# Designing a nanobody against a Gemella UPF0342 protein

The surface this nanobody covered was helical, with aromatic and aliphatic side chains lying among glutamines and charged residues. It belonged to the UPF0342 protein HMPREF3186_00628 from Gemella. All structures and outcomes described here were computed, and remain predictions unverified by measurement.

Target sequence: MVNIYDKANEFERALRESDEYKASLAASEELYADEEANALYTEFVSKQKDLMEAAQAGNEPTEEELSVFEEIQQKLLENAKFLEFVQTQQKLQFLIEDLNKIMYKPLDELFEKYGNK

Starting nanobody: QVQLVESGGGVVQPGRSLRLSCAASGFISAFDILGWYRQAPGKQRELVASIIALLDITNYADSVKGRFTISRDNSKNTMYLQMNSLKPEDTAVYYCAKRPFIIRRGNYDYWGQGTQVTVSS

This is the structural model for those sequences.
């Protein structure tokens, strides 16, 4: 008897073995092991989160806050470990979108059969 | 707040070309992923092309690779999708979108209103 959760666990293991996931893992490990890249990326994530939270609360960033964020971005644009990492995330995004299309296929078919009317 | 406005859709014959534009206003991080998605009636929205904002690093769905080209203006406020050799299966509403590059739940996504592309003889 086929158990859908057994298949889901097999899928999870297969995702870990994908080229996209392995590349993301390897790039993450190199990013965090490099002291300069790690510090820059950690600060970037923190500042980006602050800007996003302020925007959701209706607060505009100051010129100084934007200037600090821009400096971090310029340094990251020159960091090879970070650039490798960003590319792995873009490729992983495409994989995840493709997998979502596969998972939704039966629901798309159901909608096509009954949802058009 | 970020606002995205698509334009350039229309009705064209198979084999022809269209260029879509996405005018953006508001804050876009250097590493945000800008993308073109499309949705045919009754289907889930699908990612067809993406570009990492200031890096000009692009990626494409297999179904459009070699026919579609994503690009952006050096001013960083407009993104384009050049669609060559159009096929009936490219018929869809096309949306531009902006999202952070990290894949995780709760991502902050912004979407345009969409522009219709129809490929028919």
């Amino acid at each position: 008897m086929v158990n859908i959760y057994d298949k889901a666990n097999e899928f999870e293991r297969a995702l870990r073995e994908s080229d996209e996931y392995k590349a993301s893992l390897a790039a993450s490990e190199e990013l965090y092991a490099d002291e300069e890249a790690n510090a820059l990326y950690t600060e970037f994530v923190s500042k980006q989160k602050d800007l996003m939270e302020a925007a959701q609360a209706g607060n505009e960033p100051t010129e100084e806050e934007l200037s600090v964020f821009e400096e971090i971005q310029q340094k990251l644009l020159e960091n090879a470990k970070f650039l490798e990492f960003v590319q792995t995330q873009q490729k992983l995004q495409f994989l995840i979108e493709d997998l979502n299309k596969i998972m939704y296929k039966p629901l798309d078919e159901l909608f096509e059969k009954y949802g058009n009317k | 707040q970020v606002q995205l406005v698509e334009s350039g859709g229309g009705v064209v014959q198979p084999g022809r070309s269209l260029r879509l534009s996405c005018a953006a206003s508001g804050f876009i991080s250097a590493f945000d992923i800008l993308g073109w998605y499309r949705q045919a009636p009754g289907k889930q929205r699908e990612l067809v092309a993406s570009i990492i904002a200031l890096l000009d690093i692009t990626n494409y769905a297999d179904s459009v690779k070699g026919r579609f080209t994503i690009s952006r203006d050096n001013s960083k406020n407009t993104m384009y999708l050049q669609m060559n050799s159009l096929k009936p299966e490219d018929t869809a509403v096309y949306y531009c979108a902006k999202r952070p590059f990290i894949i995780r739940r709760g991502n902050y996504d912004y979407w345009g209103q969409g522009t219709q592309v129809t490929v028919s003889s």

Numbering runs sequentially along each chain rather than following an antibody scheme. Every substitution was made in the binder, on the running best.

## 1. Position 101

Glycine went in place of CDR3's Phe101, which lay against target Tyr41, Phe44, Phe82, Phe85, Val86 and Gln89. In silico, affinity declined sharply relative to the starting design. No reliable bound arrangement emerged, probably because glycine left this largely aromatic pocket empty.

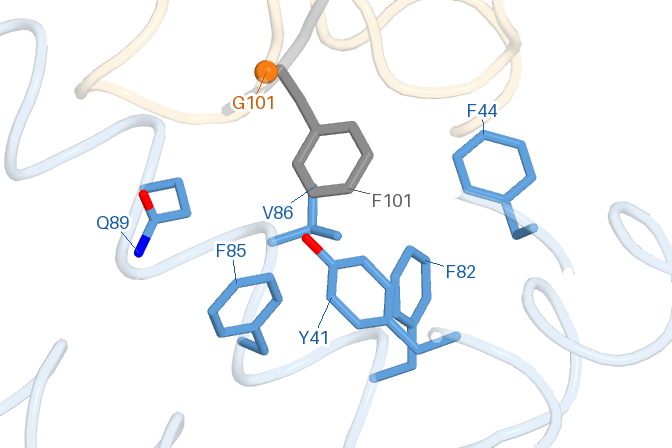
Glycine in place of Phe101 near target Tyr41, Phe44, Phe82 and Phe85, with the old residue gray, the new orange and the target blue. Only one of the repeated predictions is pictured each time, with dashes for its possible hydrogen bonds; some don't hold up in repeat predictions, and the text doesn't count them.

## 2. Positions 57 and 108

Phenylalanine went in place of Ile57 in CDR2, and leucine in place of Tyr108 in CDR3. Ile57 had touched target Gln87 and made a backbone hydrogen bond to Gln90, while Tyr108 met target Met52 and Gln56. Swapped in, the pair boosted predicted binding and was carried forward.

Phe57 kept isoleucine's contacts, while Leu108 had no lasting partner. Binder Ile103 gained target Gln89, while binder Pro100 and Phe101 lost Met52 and Phe44, respectively. Neither substitution could be credited alone.

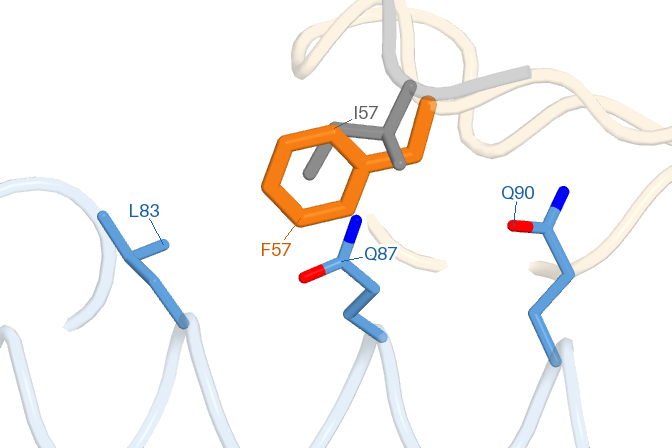
Phenylalanine in place of Ile57, with target Leu83, Gln87 and Gln90.

## 3. Position 108

Aspartate went in place of Leu108, which had no stable target contact. The variant was predicted to bind about as well, and leucine stayed. Aspartate found no partner either, which may explain why its charge was tolerated.

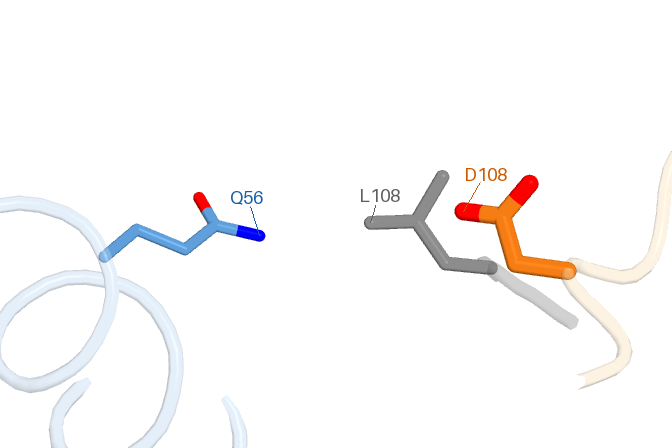
Aspartate in place of Leu108, with target Gln56.

## 4. Positions 51 and 99

Methionine went in place of CDR2's Ile51, which grazed target Gln90, and glutamine in place of CDR3's Arg99, then only brushing target Gln93 and Glu97. In this binder, the pair greatly reduced modelled binding. Met51 still grazed Gln90, and Gln99 hydrogen-bonded to Gln93, so the contacts did not explain the loss.

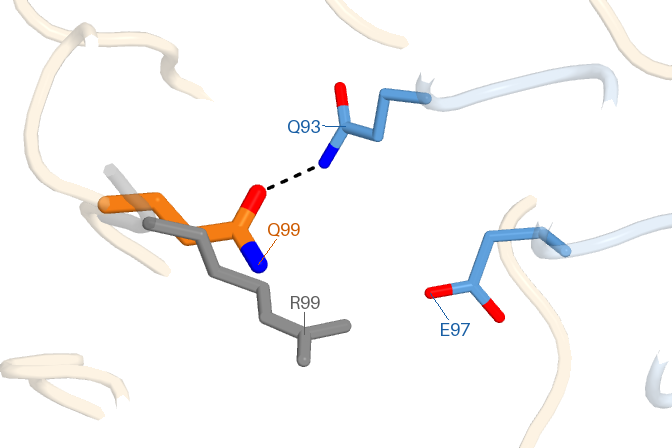
Glutamine in place of Arg99, with target Gln93 and Glu97.

## 5. Position 104

Valine went in place of Arg104, a CDR3 residue without a steady target partner. Introducing it brought no real shift in predicted binding, and arginine remained. Valine was equally unengaged, suggesting that neither side chain contributed much.

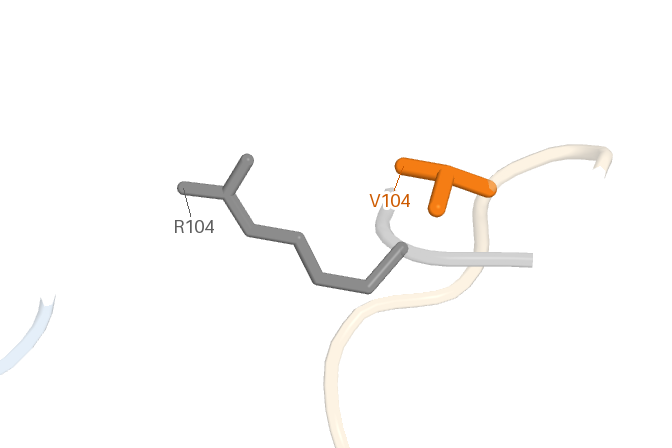
Valine in place of Arg104, with the old binder overlaid on the new pose and no target residue near enough to draw.

## 6. Positions 103 and 104

Glycine went in place of Ile103, which rested on target Gln89 and made a backbone hydrogen bond to it, and tryptophan in place of the unengaged Arg104. Computed affinity declined relative to the running best. Gly103 lost its hold, while Trp104 hydrogen-bonded to target Gln89 and touched Leu92. Those gains may not have offset the lost packing and a more flexible loop.

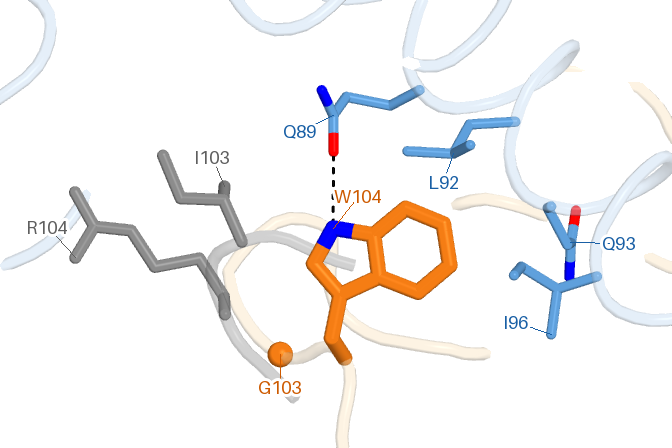
Glycine and tryptophan in place of Ile103 and Arg104, the old binder overlaid on the new pose, with target Gln89, Leu92 and Gln93.

## 7. Positions 52 and 108

Tyrosine went in place of CDR2's Ile52, seated against target Val86 and Gln90, and glutamine in place of the unengaged Leu108. Swapped into the running best, they severely impaired predicted binding. The binder could not be placed with confidence. Since position 108 had tolerated aspartate, crowding by tyrosine's ring seemed the likelier cause.

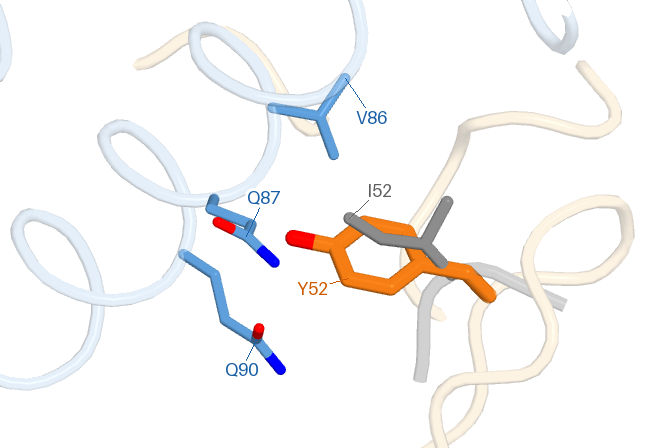
Tyrosine in place of Ile52, with target Val86, Gln87 and Gln90.

## 8. Position 102

Leucine went in place of CDR3's Ile102, which only skimmed target Gln89. This variant bound about the same in the model and was not kept. Leu102 leaned on target Phe85, but rearranging an equally sized hydrophobic side chain apparently added little.

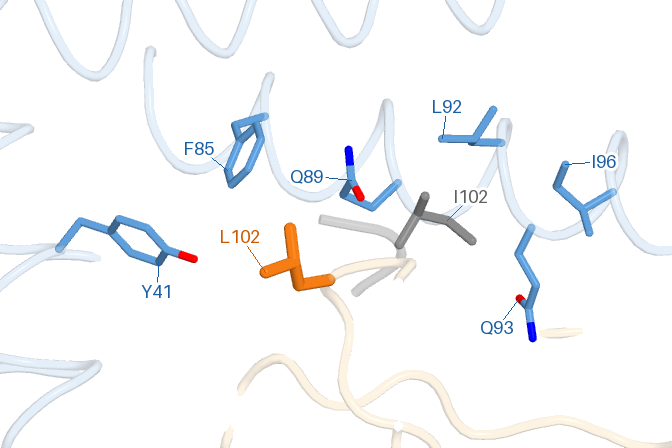
Leucine in place of Ile102, with target Tyr41, Phe85 and Gln89.

## 9. Positions 52 and 55

Valines went in place of two CDR2 residues: Ile52, against target Val86 and Gln90, and Leu55, against target Leu77 and Leu83. In this binder, the pair boosted predicted binding and joined the running best. Val52 kept both partners, whereas Val55 retained only Leu83. Smaller side chains may have let the loop settle more comfortably, though their effects were not separated.

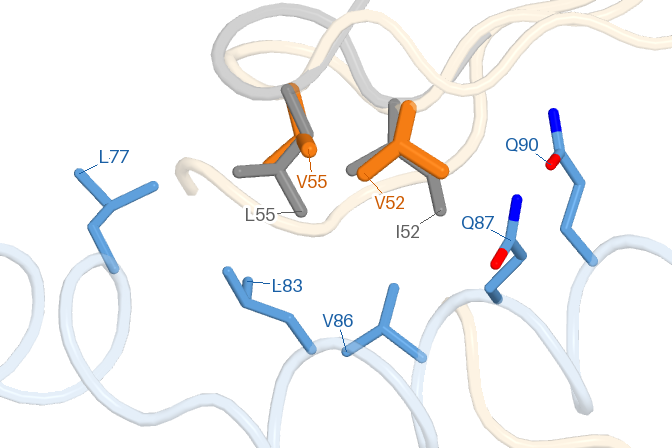
Valines in place of Ile52 and Leu55, with target Leu77, Leu83, Val86 and Gln90.

## 10. Positions 55 and 57

Leucine went in place of Val55, and isoleucine in place of Phe57. Both outgoing residues touched target Leu83, and Phe57 also held Gln87 and Gln90. Introducing these reversions gave a steep decline in modelled binding.

Leu55 regained target Leu77, but Ile57 did not reach Leu83, and binder Ser29 lost target Phe69. The result suggested that the compact valine, the broad aromatic ring, or both suited this patch.

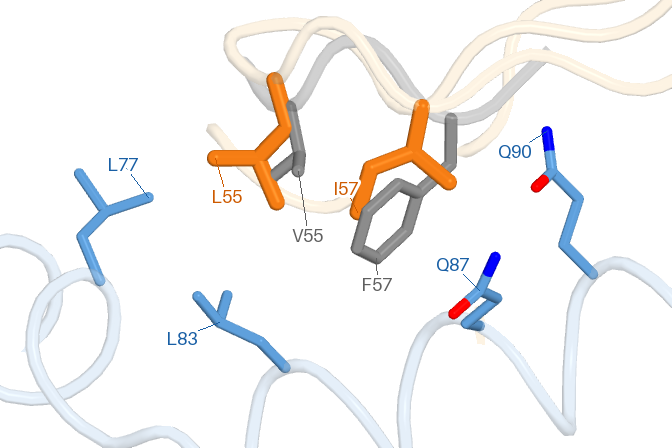
Leucine and isoleucine in place of Val55 and Phe57, with target Leu77, Leu83, Gln87 and Gln90.

## 11. Positions 32 and 99

Glutamate went in place of CDR1's Asp32, which grazed target Gln48, and tyrosine in place of Arg99, then salt-bridged to target Glu97. In silico, affinity fell below that of the running best.

Glu32 had no lasting contact, while Tyr99 lay against target Gln93 and Glu97, hydrogen-bonding to the latter. Binder Tyr37 and Ser50 gained Glu97 and Gln93, respectively, and binder Phe101 lost Gln89. These mixed changes identified no single cause.

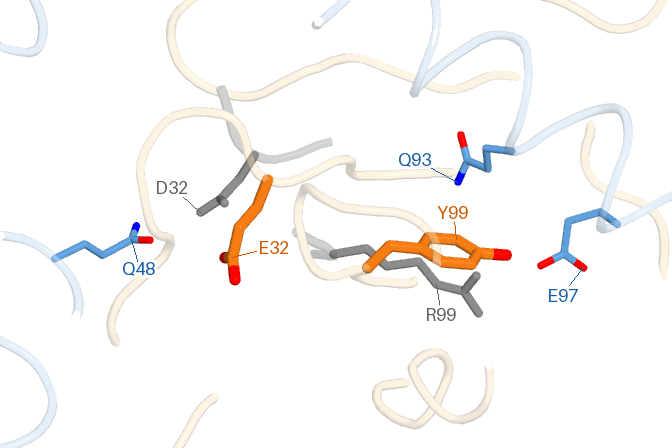
Glutamate and tyrosine in place of Asp32 and Arg99, with target Gln48, Gln93 and Glu97.

## 12. Positions 57 and 103

Isoleucine went in place of Phe57, which engaged target Leu83, Gln87 and Gln90, and glycine in place of Ile103, which by then spanned target Gln89, Leu92 and Gln93. Swapped in together, they greatly impaired predicted binding. Ile57 lost Leu83 and Gly103 held nothing steadily, so the binder probably suffered from thinner packing at both sites.

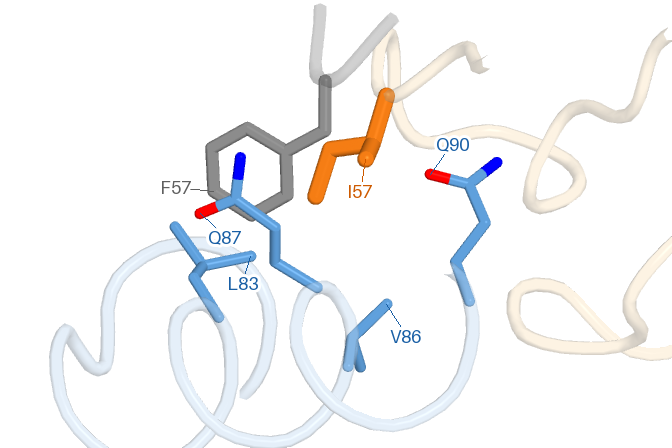
Isoleucine in place of Phe57, with target Leu83, Val86, Gln87 and Gln90.

## 13. Positions 57 and 59

Leucine went in place of Phe57, still engaging target Leu83, Gln87 and Gln90, and tryptophan in place of CDR2's Asn59, which touched target Phe94. The variant was predicted to bind far worse.

Leu57 kept only Gln87, losing the backbone hydrogen bond, while Trp59 stayed on Phe94. Contacts also shifted across CDR1 and the framework, suggesting that the pair disturbed how the whole binder sat.

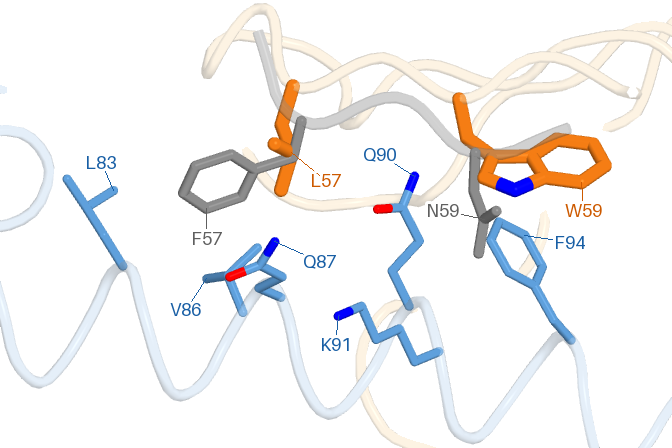
Leucine and tryptophan in place of Phe57 and Asn59, with target Leu83, Gln87, Gln90 and Phe94.

## 14. Position 109

Isoleucine went in place of CDR3's Asp109, which had no persistent target contact. In this binder, the substitution boosted computed binding and was kept.

Ile109 had no steady partner either. However, binder Tyr37 gained target Glu97, and binder Ser50 gained a hydrogen bond to target Gln93 and contact with Phe94, while binder Arg99 lost its salt bridge. The benefit was presumably indirect, perhaps through altered loop shape or charge.

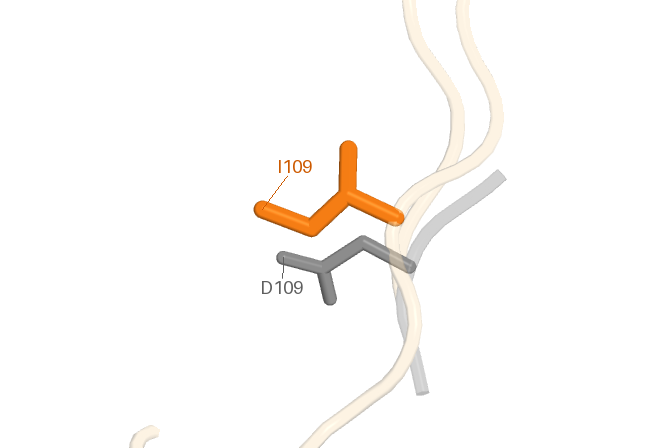
Isoleucine in place of Asp109, with no target residue near enough to draw.

## 15. Positions 52 and 57

Glutamine went in place of Val52, which touched target Val86, and valine in place of Phe57, which held target Leu83, Gln87 and Gln90. Introducing both produced a large decline in predicted binding. No dependable complex emerged. A longer polar side chain beside Val86 and the missing ring could each have contributed.

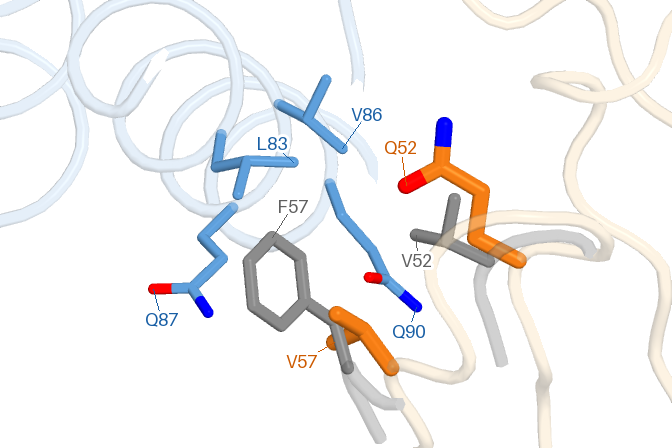
Glutamine and valine in place of Val52 and Phe57, with target Leu83, Val86, Gln87 and Gln90.

## 16. Position 101

Asparagine went in place of Phe101, nestled among target Tyr41, Phe82, Phe85, Val86 and Gln89. Modelled affinity declined relative to the running best. Asn101 merely brushed Tyr41, Val86 and Gln89. Like glycine, this small polar residue apparently could not replace the ring's hydrophobic packing.

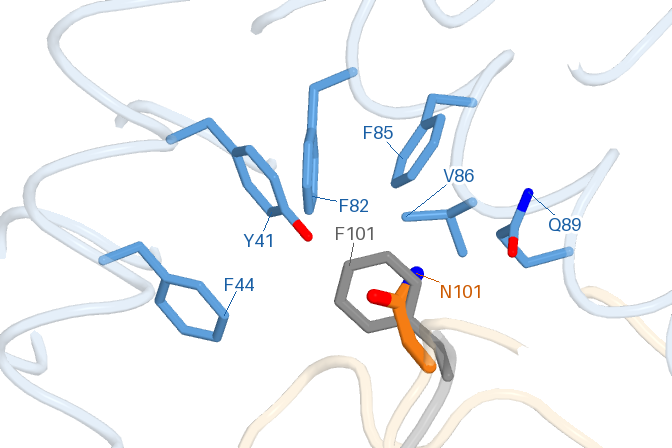
Asparagine in place of Phe101, with target Tyr41, Phe82, Phe85, Val86 and Gln89.

## 17. Positions 50 and 55

Valine went in place of CDR2's Ser50, which hydrogen-bonded to target Gln90 and Gln93 and touched Phe94, and isoleucine in place of Val55, against target Leu83. Swapped into the running best, the pair severely impaired predicted binding.

Val50 touched Gln90 and Phe94 without hydrogen bonds, and Ile55 added target Leu77. Binder Phe57, Asn59 and Ile103 lost packing against target Leu83, Gln90 and Gln89, respectively. Losing serine's hydroxyl and enlarging position 55 were both plausible causes.

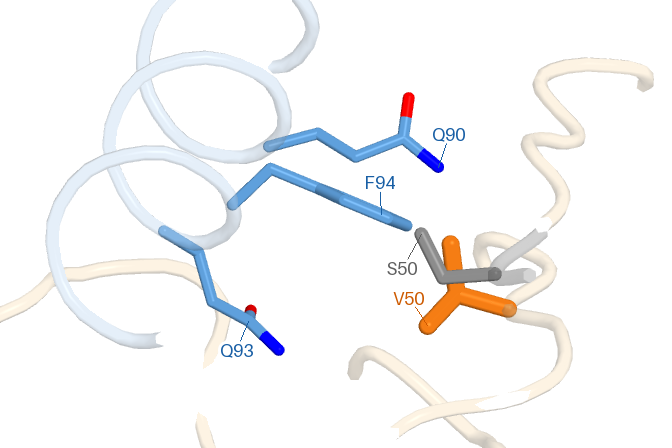
Valine in place of Ser50, with target Gln90, Gln93 and Phe94.

## What the predictions favored

The overall best came from trial 14. It carried Val52, Val55, Phe57, Leu108 and Ile109, and was predicted to bind far better than the start, with a confidently modelled interface.

Final nanobody: QVQLVESGGGVVQPGRSLRLSCAASGFISAFDILGWYRQAPGKQRELVASIVALVDFTNYADSVKGRFTISRDNSKNTMYLQMNSLKPEDTAVYYCAKRPFIIRRGNLIYWGQGTQVTVSS

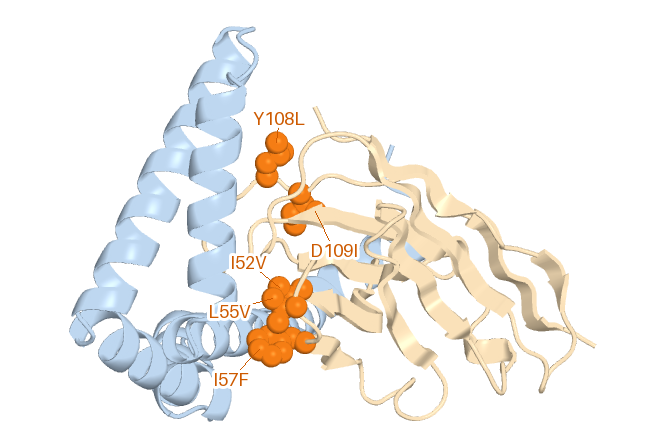
The whole final complex, with the target pale blue, the binder pale orange and side chains differing from the start as orange spheres.

The clearest predicted preference was for phenylalanine at binder position 101, among the target's aromatic residues. Paired substitutions suggested, less directly, a hydrogen-bonding serine at 50, compact valines at 52 and 55, phenylalanine at 57 over target Leu83 and Gln87, and isoleucine at 103 along target Gln89 to Gln93. Isoleucine was favored over aspartate at 109 despite lacking direct contact. Binder Phe31, Glu46 and Leu47 also carried the interface, through hydrophobic packing and Glu46's salt bridge to target Lys101, but were never varied.

The predictions tolerated the single substitutions tried at 102, 104 and 108. They disfavored small residues at 101 and, within pairs, replacing Arg99, removing the hydroxyl at 50, placing bulky or polar residues at 52, enlarging 55 or 59, removing the ring at 57, or putting glycine at 103.